# Fitting a minibinder around a phenylalanine of an Mss4-like protein

A phenylalanine on a short helix marked the center of this site on the target, an Mss4-like protein from Lipomycetaceae. A 65-residue minibinder surrounded it with side chains from two helices and a strand. All structures and changes in binding described here were computed, and none was measured in the lab.

Target sequence: MAPKQQYAELATPPKEGERNVHKICCPYNNCSSIILSPGMGVLRKRIQIPRSFTDREKHEKEQATSEANNVEKELFWVLGDPFDFDNLGFSKSSSAGVKYLACADCDRGPLGYHDSNFVAEDGGKEFLLSANLVLYQ

Starting binder: SNFFGGNLVYKVIPEEKAEYHELVKMEEEQFYRELERLKKENPHLYTPDFLEMMREEYQEALRRR

Here is the predicted structure of the unmutated complex.
């Protein structure tokens, strides 16, 4: 059984625009959940997940009011259909229309987010799984 | 309380994923009838937030036909 790796530990880390060649796993101790199967996501830069409760409030305000040019971005695996995830839990929508993603097996997170106000270039939705918070196998 | 301000309100797991893929093949009136049946039979799994997500994704799938 191959060991699970962090994004930074990958010999050839995927770049923006590439699909995941690895299955993507829950990062939390004592959890074996597979969150996303190979080939299902596309890597993109998007506004980062807040790191604390205070950062959560700031992040949600920036999503609602800013033009995004002056906010920090990080890499996310993007899906257009939430039913393409293998095991994912969703929080209640915030007042700004953001749902946070967590592992369906262990209920821990955040692992990403979905902004109901965001519309992709093709008119679709985006569900974002943080590349740096998950493990690869 | 945790970062989410409470418990997770719905989950996508293999069983619900399989059920949804059968539902998306249905015509719209049948789809909504089946959602009501699922809500009645298994309300703790088919929560209001989950049903809303299923409806949104079904309408998106219809547009792509």
């Amino acid at each position: 059984m191959a060991p699970k790796q962090q994004y930074a530990e990958l010999a050839t880390p995927p770049k923006e625009g590439e699909r995941n060649v690895h299955k993507i796993c829950c990062p939390y101790n004592n959890c074996s959940s597979i969150i996303l199967s190979p080939g299902m996501g596309v890597l993109r830069k998007r506004i980062q997940i807040p790191r604390s409760f205070t950062d959560r409030e700031k992040h949600e305000k920036e999503q609602a009011t800013s033009e995004a040019n002056n906010v920090e971005k990080e890499l996310f695996w993007v899906l257009g259909d939430p039913f393409d995830f293998d095991n994912l839990g969703f929080s209640k929508s915030s007042s700004a229309g953001v749902k946070y993603l967590a592992c369906a097996d262990c209920d821990r997170g955040p692992l990403g987010y979905h902004d109901s106000n965001f519309v992709a270039e093709d008119g679709g939705k985006e569900f974002l799984l943080s590349a740096n918070l998950v493990l690869y196998q | 309380s945790n970062f989410f301000g409470g418990n997770l309100v719905y989950k996508v797991i293999p069983e619900e994923k399989a059920e949804y893929h059968e539902l998306v093949k249905m015509e719209e009136e049948q789809f909504y009838r089946e959602l009501e049946r699922l809500k009645k039979e298994n309300p703790h799994l088919y929560t209001p937030d989950f049903l809303e997500m299923m409806r949104e994704e079904y309408q998106e799938a219809l547009r792509r036909r």

That phenylalanine, the target's Phe83, lay among the acidic residues Asp81, Asp84 and Asp86. The binder's helices 1 and 3 met this patch, while its strand formed backbone hydrogen bonds with the target's Leu88 and Phe90. Each mutant was made from the best design so far and compared with it, and a substitution was carried forward only if it improved predicted binding.

## Helix 1 beside the acidic patch

The first mutant, p.Lys17Tyr, replaced a helix 1 lysine that rested on the target's Phe83 and Asp84 and formed a salt bridge with Asp86. Computationally, it bound less favorably than the starting design, which was retained. The mutant could not be placed on the target with confidence, so its contacts were unknown. Giving up a positive charge beside an acidic patch was a plausible cause.

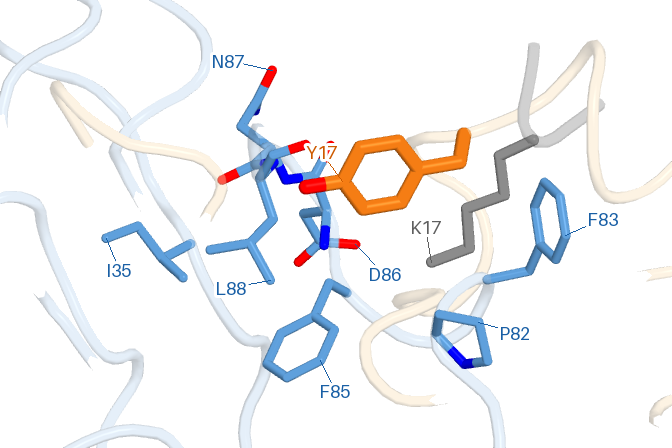
The p.Lys17Tyr mutant laid onto the earlier pose, with the old side chain in gray, the new one in orange and target residues, including Phe83 and Asp86, in blue. The close-ups each come from a single predicted structure, whose polar contacts are dashed; a bond that most other predictions lack is treated as absent in the text.

One position earlier, p.Glu16Val changed a glutamate that only grazed the target's Phe83. Predicted binding improved greatly, and the substitution was kept. The valine settled against Phe83, although the binder's Lys11 lost contact with the target's Gly89. A compact nonpolar group probably made a better neighbor for the ring than a carboxylate, and it also removed a negative charge near the acidic patch.

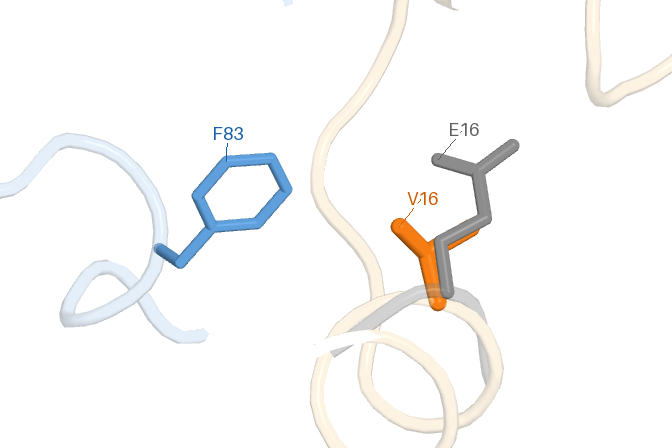
The p.Glu16Val substitution beside the target's Phe83.

## Helix 3 and the amino terminus

In helix 3, p.Glu57Met replaced a glutamate that touched the target's Pro82 and Phe83 and paired with Lys125, but also lay near the like-charged Asp81. This mutant was predicted to bind far more tightly and became the best design so far. The methionine lay against all of those residues. Elsewhere, the binder's His21 gained a hydrogen bond to the target's Phe83 backbone, and the binder's Arg64 a salt bridge to the target's Asp122. Relief of charge repulsion apparently outweighed the lost pairing with Lys125.

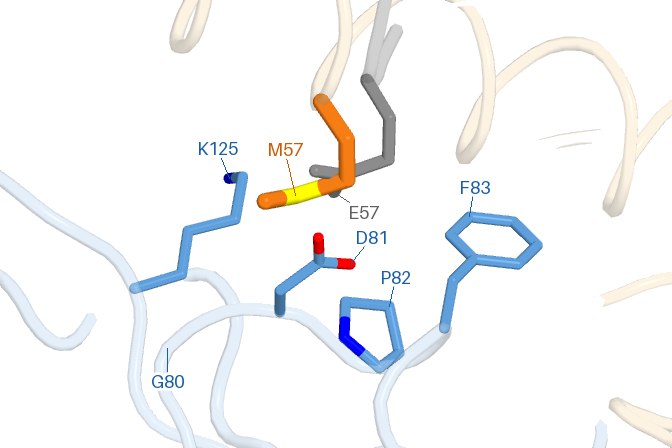
The p.Glu57Met substitution with the target's Asp81, Pro82, Phe83 and Lys125.

Next, p.Glu56Asp shortened the neighboring glutamate, which formed a salt bridge with the target's Lys125. When it was introduced, modelled binding held steady, so Glu56 stayed. The aspartate still touched Lys125 but no longer formed the bridge, suggesting that the exact geometry of this ion pair mattered little.

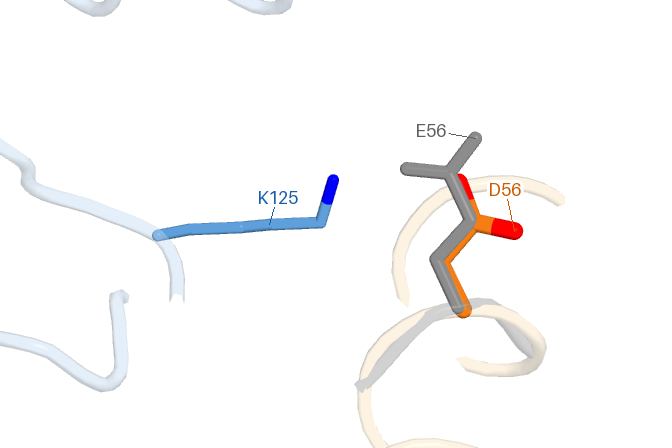
The p.Glu56Asp substitution next to the target's Lys125.

With p.Met53Phe, an aromatic ring replaced a methionine lying against the target's Pro82 and Phe127. The modelled complex appeared about as stable as before, and Met53 was retained. The ring kept those partners and also reached the target's Phe83 and Lys99, while the binder's Glu56 lost its salt bridge. There seemed to be room for a larger hydrophobic group, though no net reward for it.

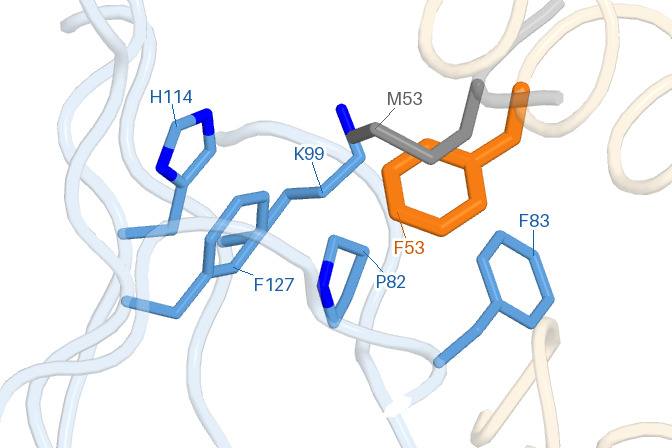
The p.Met53Phe substitution among the target's Pro82, Phe83, Lys99 and Phe127.

A turn earlier in the helix, p.Phe50Trp enlarged a ring that leaned on the target's Phe83. In the computation, this binder compared unfavorably with the best design so far and was set aside. The tryptophan still touched Phe83, but neighboring contacts shifted, and the binder's His21 lost its hydrogen bond to that residue's backbone. The bulkier ring may have crowded the side chains gathered there.

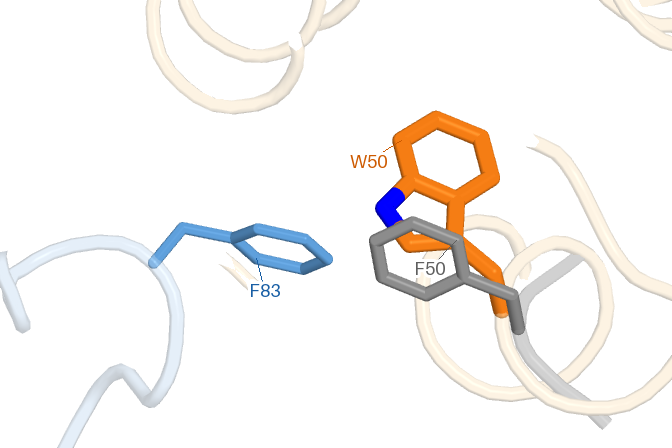
The p.Phe50Trp substitution against the target's Phe83.

At the amino terminus, p.Ser1Gln altered a serine that just brushed the target's Arg108. The predicted consequence was that binding held, and the serine remained. The glutamine found no lasting partner on the target, as might be expected at a chain end on the fringe of the site.

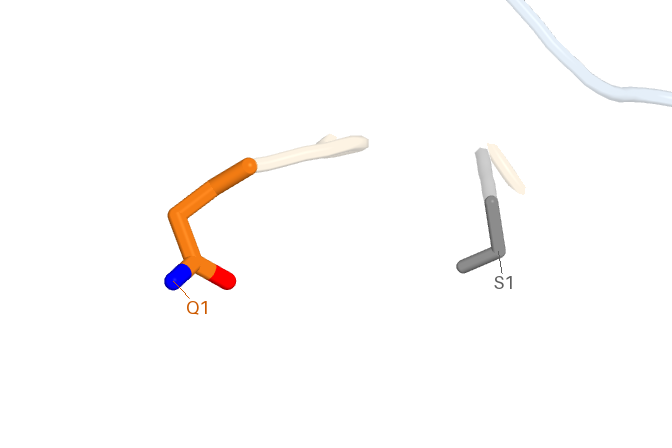
The p.Ser1Gln substitution, with the old binder laid onto the new pose and no target residue near enough to draw.

Back in helix 3, p.Met53His put an imidazole in place of the methionine that met the target's Pro82 and Phe127. The mutant was predicted to bind far more loosely and was dropped. The histidine touched both residues as well as Phe83, so its own contacts did not explain the loss. Since methionine and phenylalanine both served here, the likely problem was the cost of taking a polar ring out of water and placing it among nonpolar groups.

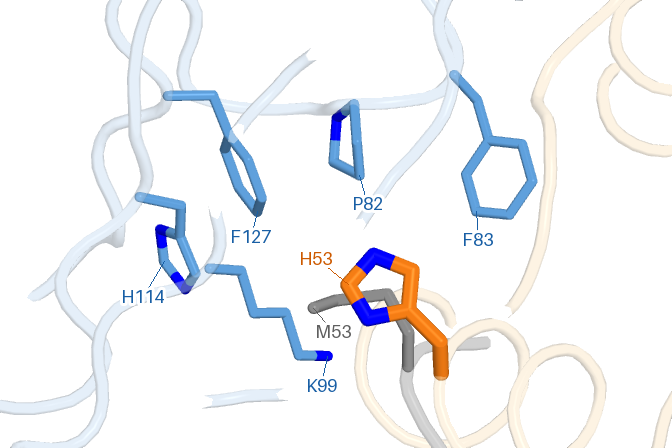
The p.Met53His substitution among the target's Pro82, Phe83, His114 and Phe127.

Farther along, p.Glu60Ile replaced a glutamate that skimmed the target's loop at Gly123, Gly124 and Lys125. Introducing it gave tighter predicted binding, and it was carried forward. The isoleucine rested against Lys125, and the binder's Lys17 gained a hydrogen bond to the backbone of the target's Phe85. Lysine has a hydrocarbon stem beneath its charged tip, which probably offered the isoleucine a useful surface.

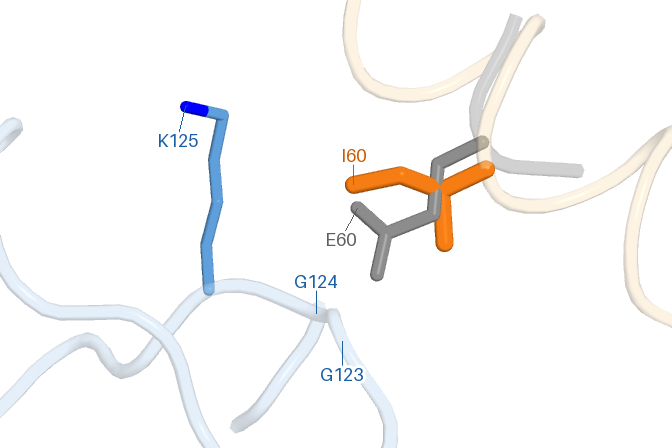
The p.Glu60Ile substitution by the target's Gly123, Gly124 and Lys125.

## Helix 1, the strand and its flanking loops

In helix 1, p.Val16Trp exchanged the valine lying against the target's Phe83 for a tryptophan. Carrying it, the modelled complex appeared far less stable, so Val16 stayed. The tryptophan made no consistent contact with the target, and the binder's Lys17 lost its hydrogen bond to the target's Phe85. Hydrophobicity alone was evidently insufficient, and the large ring probably could not fit where valine had.

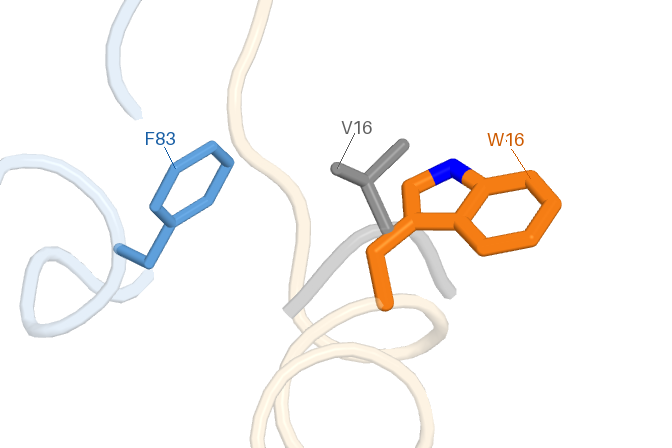
The p.Val16Trp substitution with the target's Phe83.

One turn on, p.Tyr20Ile replaced a tyrosine that also bordered the target's Phe83. Computationally, the mutant bound less favorably than the best design so far and was not kept. The isoleucine still reached Phe83, but the binder's Val16 no longer did. The broad tyrosine ring may have helped seat the helix so that both positions met the target.

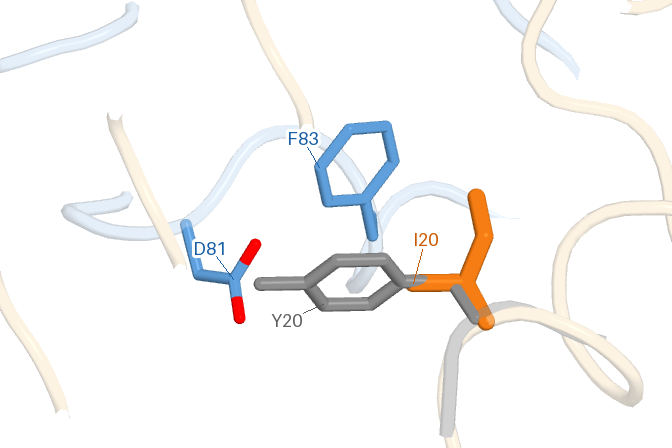
The p.Tyr20Ile substitution near the target's Asp81 and Phe83.

In the loop before the strand, p.Leu8Met changed a leucine that contacted the target's Gly89, Phe90, Ala102 and Asp107. Predicted binding was essentially unchanged, and the leucine was retained. The methionine kept only Gly89 and Asp107, while the binder's Phe3 picked up the target's Tyr100, Arg108 and Gly109. Gains in one part of the loop may have offset losses in another.

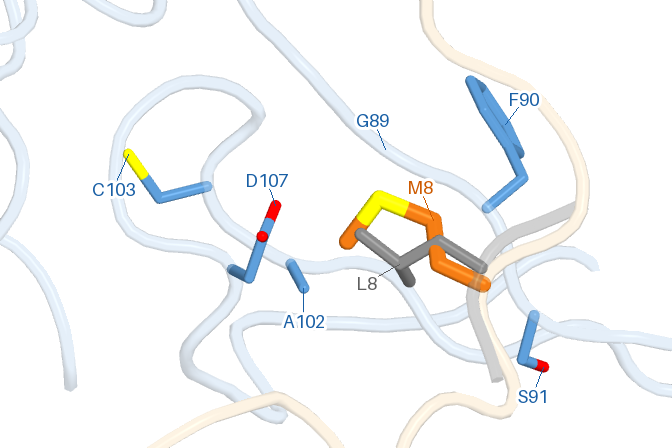
The p.Leu8Met substitution with the target's Gly89, Phe90, Ala102 and Asp107.

At the start of helix 1, p.Pro14Leu removed a proline in marginal contact with the target's Asp86 and Asn87. This binder was predicted to be looser, so the proline stayed. The leucine only grazed Asp86 and nothing shifted elsewhere, leaving the result unexplained by contacts. Proline often suits the first turn of a helix, and its rigidity may have supported the binder's own shape.

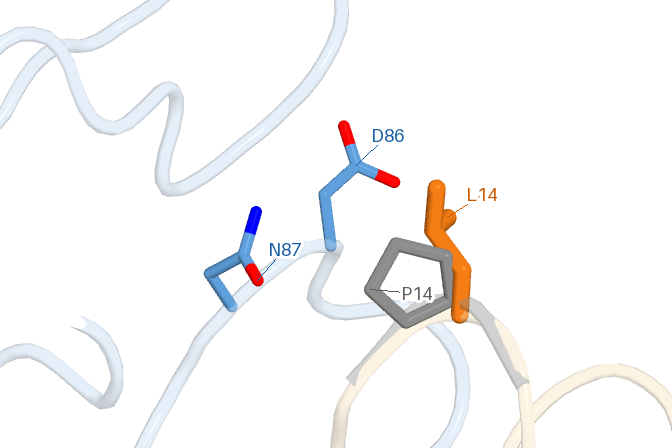
The p.Pro14Leu substitution near the target's Asp86 and Asn87.

Within the strand, p.Tyr10Phe took the hydroxyl from a tyrosine that lay against the target's Phe90 and shared a backbone hydrogen bond with it. Once it was introduced, computed binding stayed level, and Tyr10 was left in place. The phenylalanine preserved both interactions and also touched the target's Lys99. The backbone and ring, common to both residues, probably did most of the work.

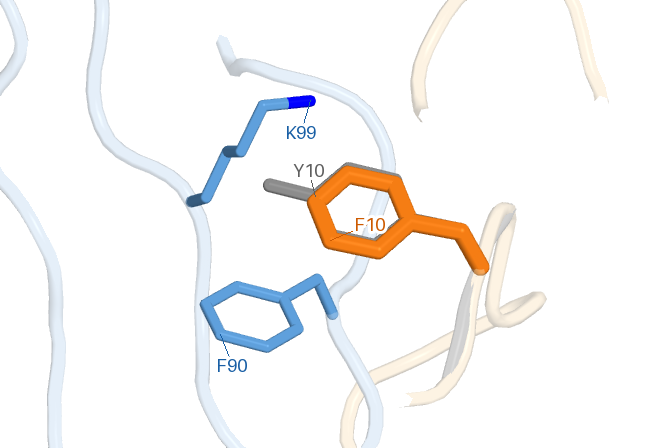
The p.Tyr10Phe substitution beside the target's Phe90 and Lys99.

In the amino-terminal loop, p.Gly5Lys added a charged side chain where glycine had scarcely reached the target's Asp107. The predicted complex appeared as stable as that of the best design so far, and the lysine was not adopted. It formed no persistent contact, presumably remaining in solvent despite the nearby aspartate.

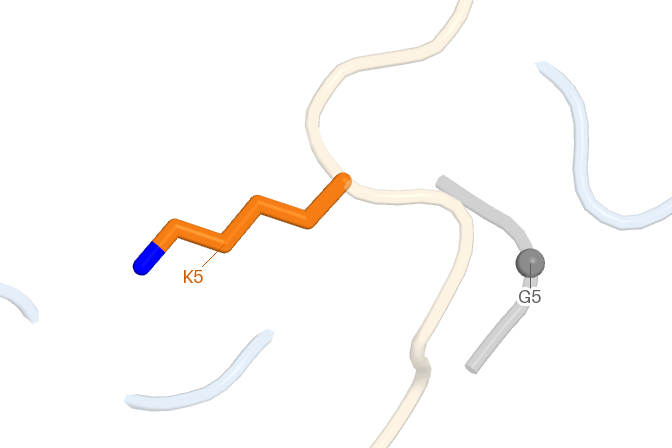
The p.Gly5Lys substitution, with the old binder laid onto the new pose and no target residue near enough to draw.

Between the strand and helix 1, p.Ile13Thr replaced an isoleucine that lightly touched the target's Asp86, Asn87 and Ala104. In the computation, this mutant bound comparably, and Ile13 remained. The threonine made the same glancing contacts, suggesting that the interface depended little on this side chain.

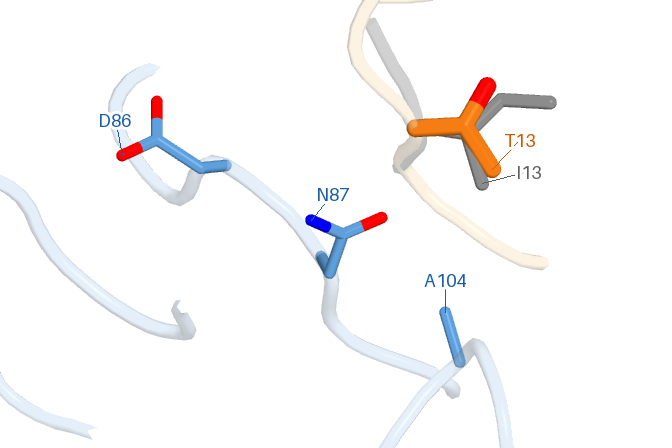
The p.Ile13Thr substitution with the target's Asp86, Asn87 and Ala104.

## Where helix 3 meets the target's short helix

The p.Phe50Leu mutant traded the helix 3 ring that leaned on the target's Phe83 for a smaller aliphatic group. Predicted binding improved, and the substitution was kept. The leucine maintained the contact, and the binder's Met53 now reached Phe83 too. The binder's His21 also formed a hydrogen bond with the target's Asp84. With leucine ahead of phenylalanine and tryptophan behind it, less bulk here probably let the surrounding residues fit more closely.

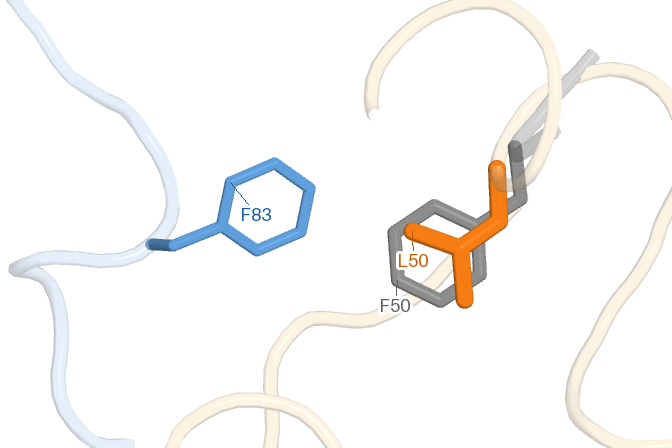
The p.Phe50Leu substitution against the target's Phe83.

With p.Met57Gln, a neutral amide replaced the methionine that touched the target's Asp81, Pro82, Phe83 and Lys125. The mutant was predicted to be on par with the best design so far, and Met57 stayed. The glutamine still met Pro82 and Phe83 and formed a hydrogen bond with the backbone of the target's Gly80. Because glutamine resembles glutamate without the charge, the earlier gain here probably owed more to removing that charge than to adding hydrophobicity.

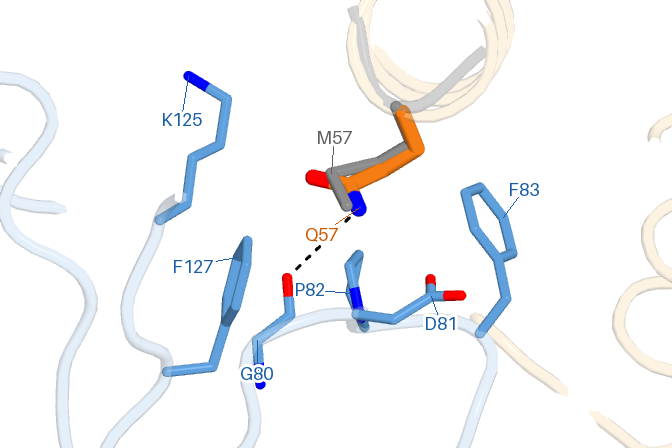
The p.Met57Gln substitution with the target's Gly80, Asp81, Pro82 and Phe83.

## The interface as a whole

The best design overall carried p.Glu16Val + p.Phe50Leu + p.Glu57Met + p.Glu60Ile. Its predicted binding was far better than that of the starting design, and its interface was modelled with confidence.

Final binder: SNFFGGNLVYKVIPEVKAEYHELVKMEEEQFYRELERLKKENPHLYTPDLLEMMREMYQIALRRR

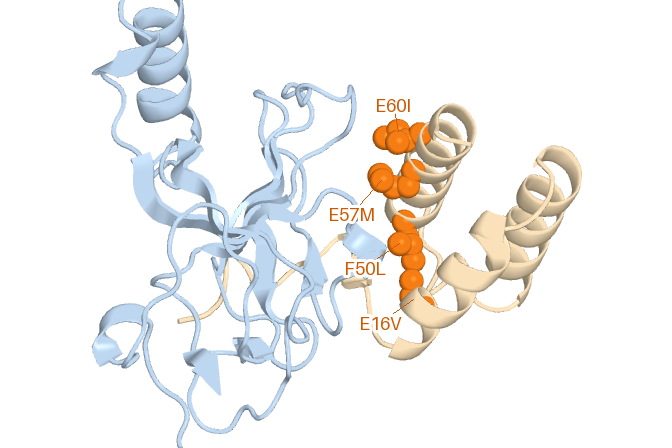
The whole final complex, with the target in pale blue, the binder in pale orange and the side chains that differ from the start as orange spheres.

The predictions favored a closely fitted, largely nonpolar surround for the target's Phe83, built from the binder's Val12, Val16, Tyr20, Leu50, Met53, Met54 and Met57. Position 16 did best with compact valine, position 20 with the tyrosine ring and position 50 with leucine. Position 53 called for a nonpolar side chain, either methionine or phenylalanine, and position 57 for an uncharged one, either methionine or glutamine.

Around this core, the favored design paired its strand with the target's Leu88 and Phe90, accepting tyrosine or phenylalanine at position 10. It set its Lys11 and Lys17 against the target's Asp107 and Asp86, respectively, and its Ile60 against the target's Lys125. The predictions argued against glutamate at binder positions 16, 57 and 60, tryptophan at 16 or 50, and histidine at 53, and they favored leaving Pro14, Lys17 and Tyr20 in place.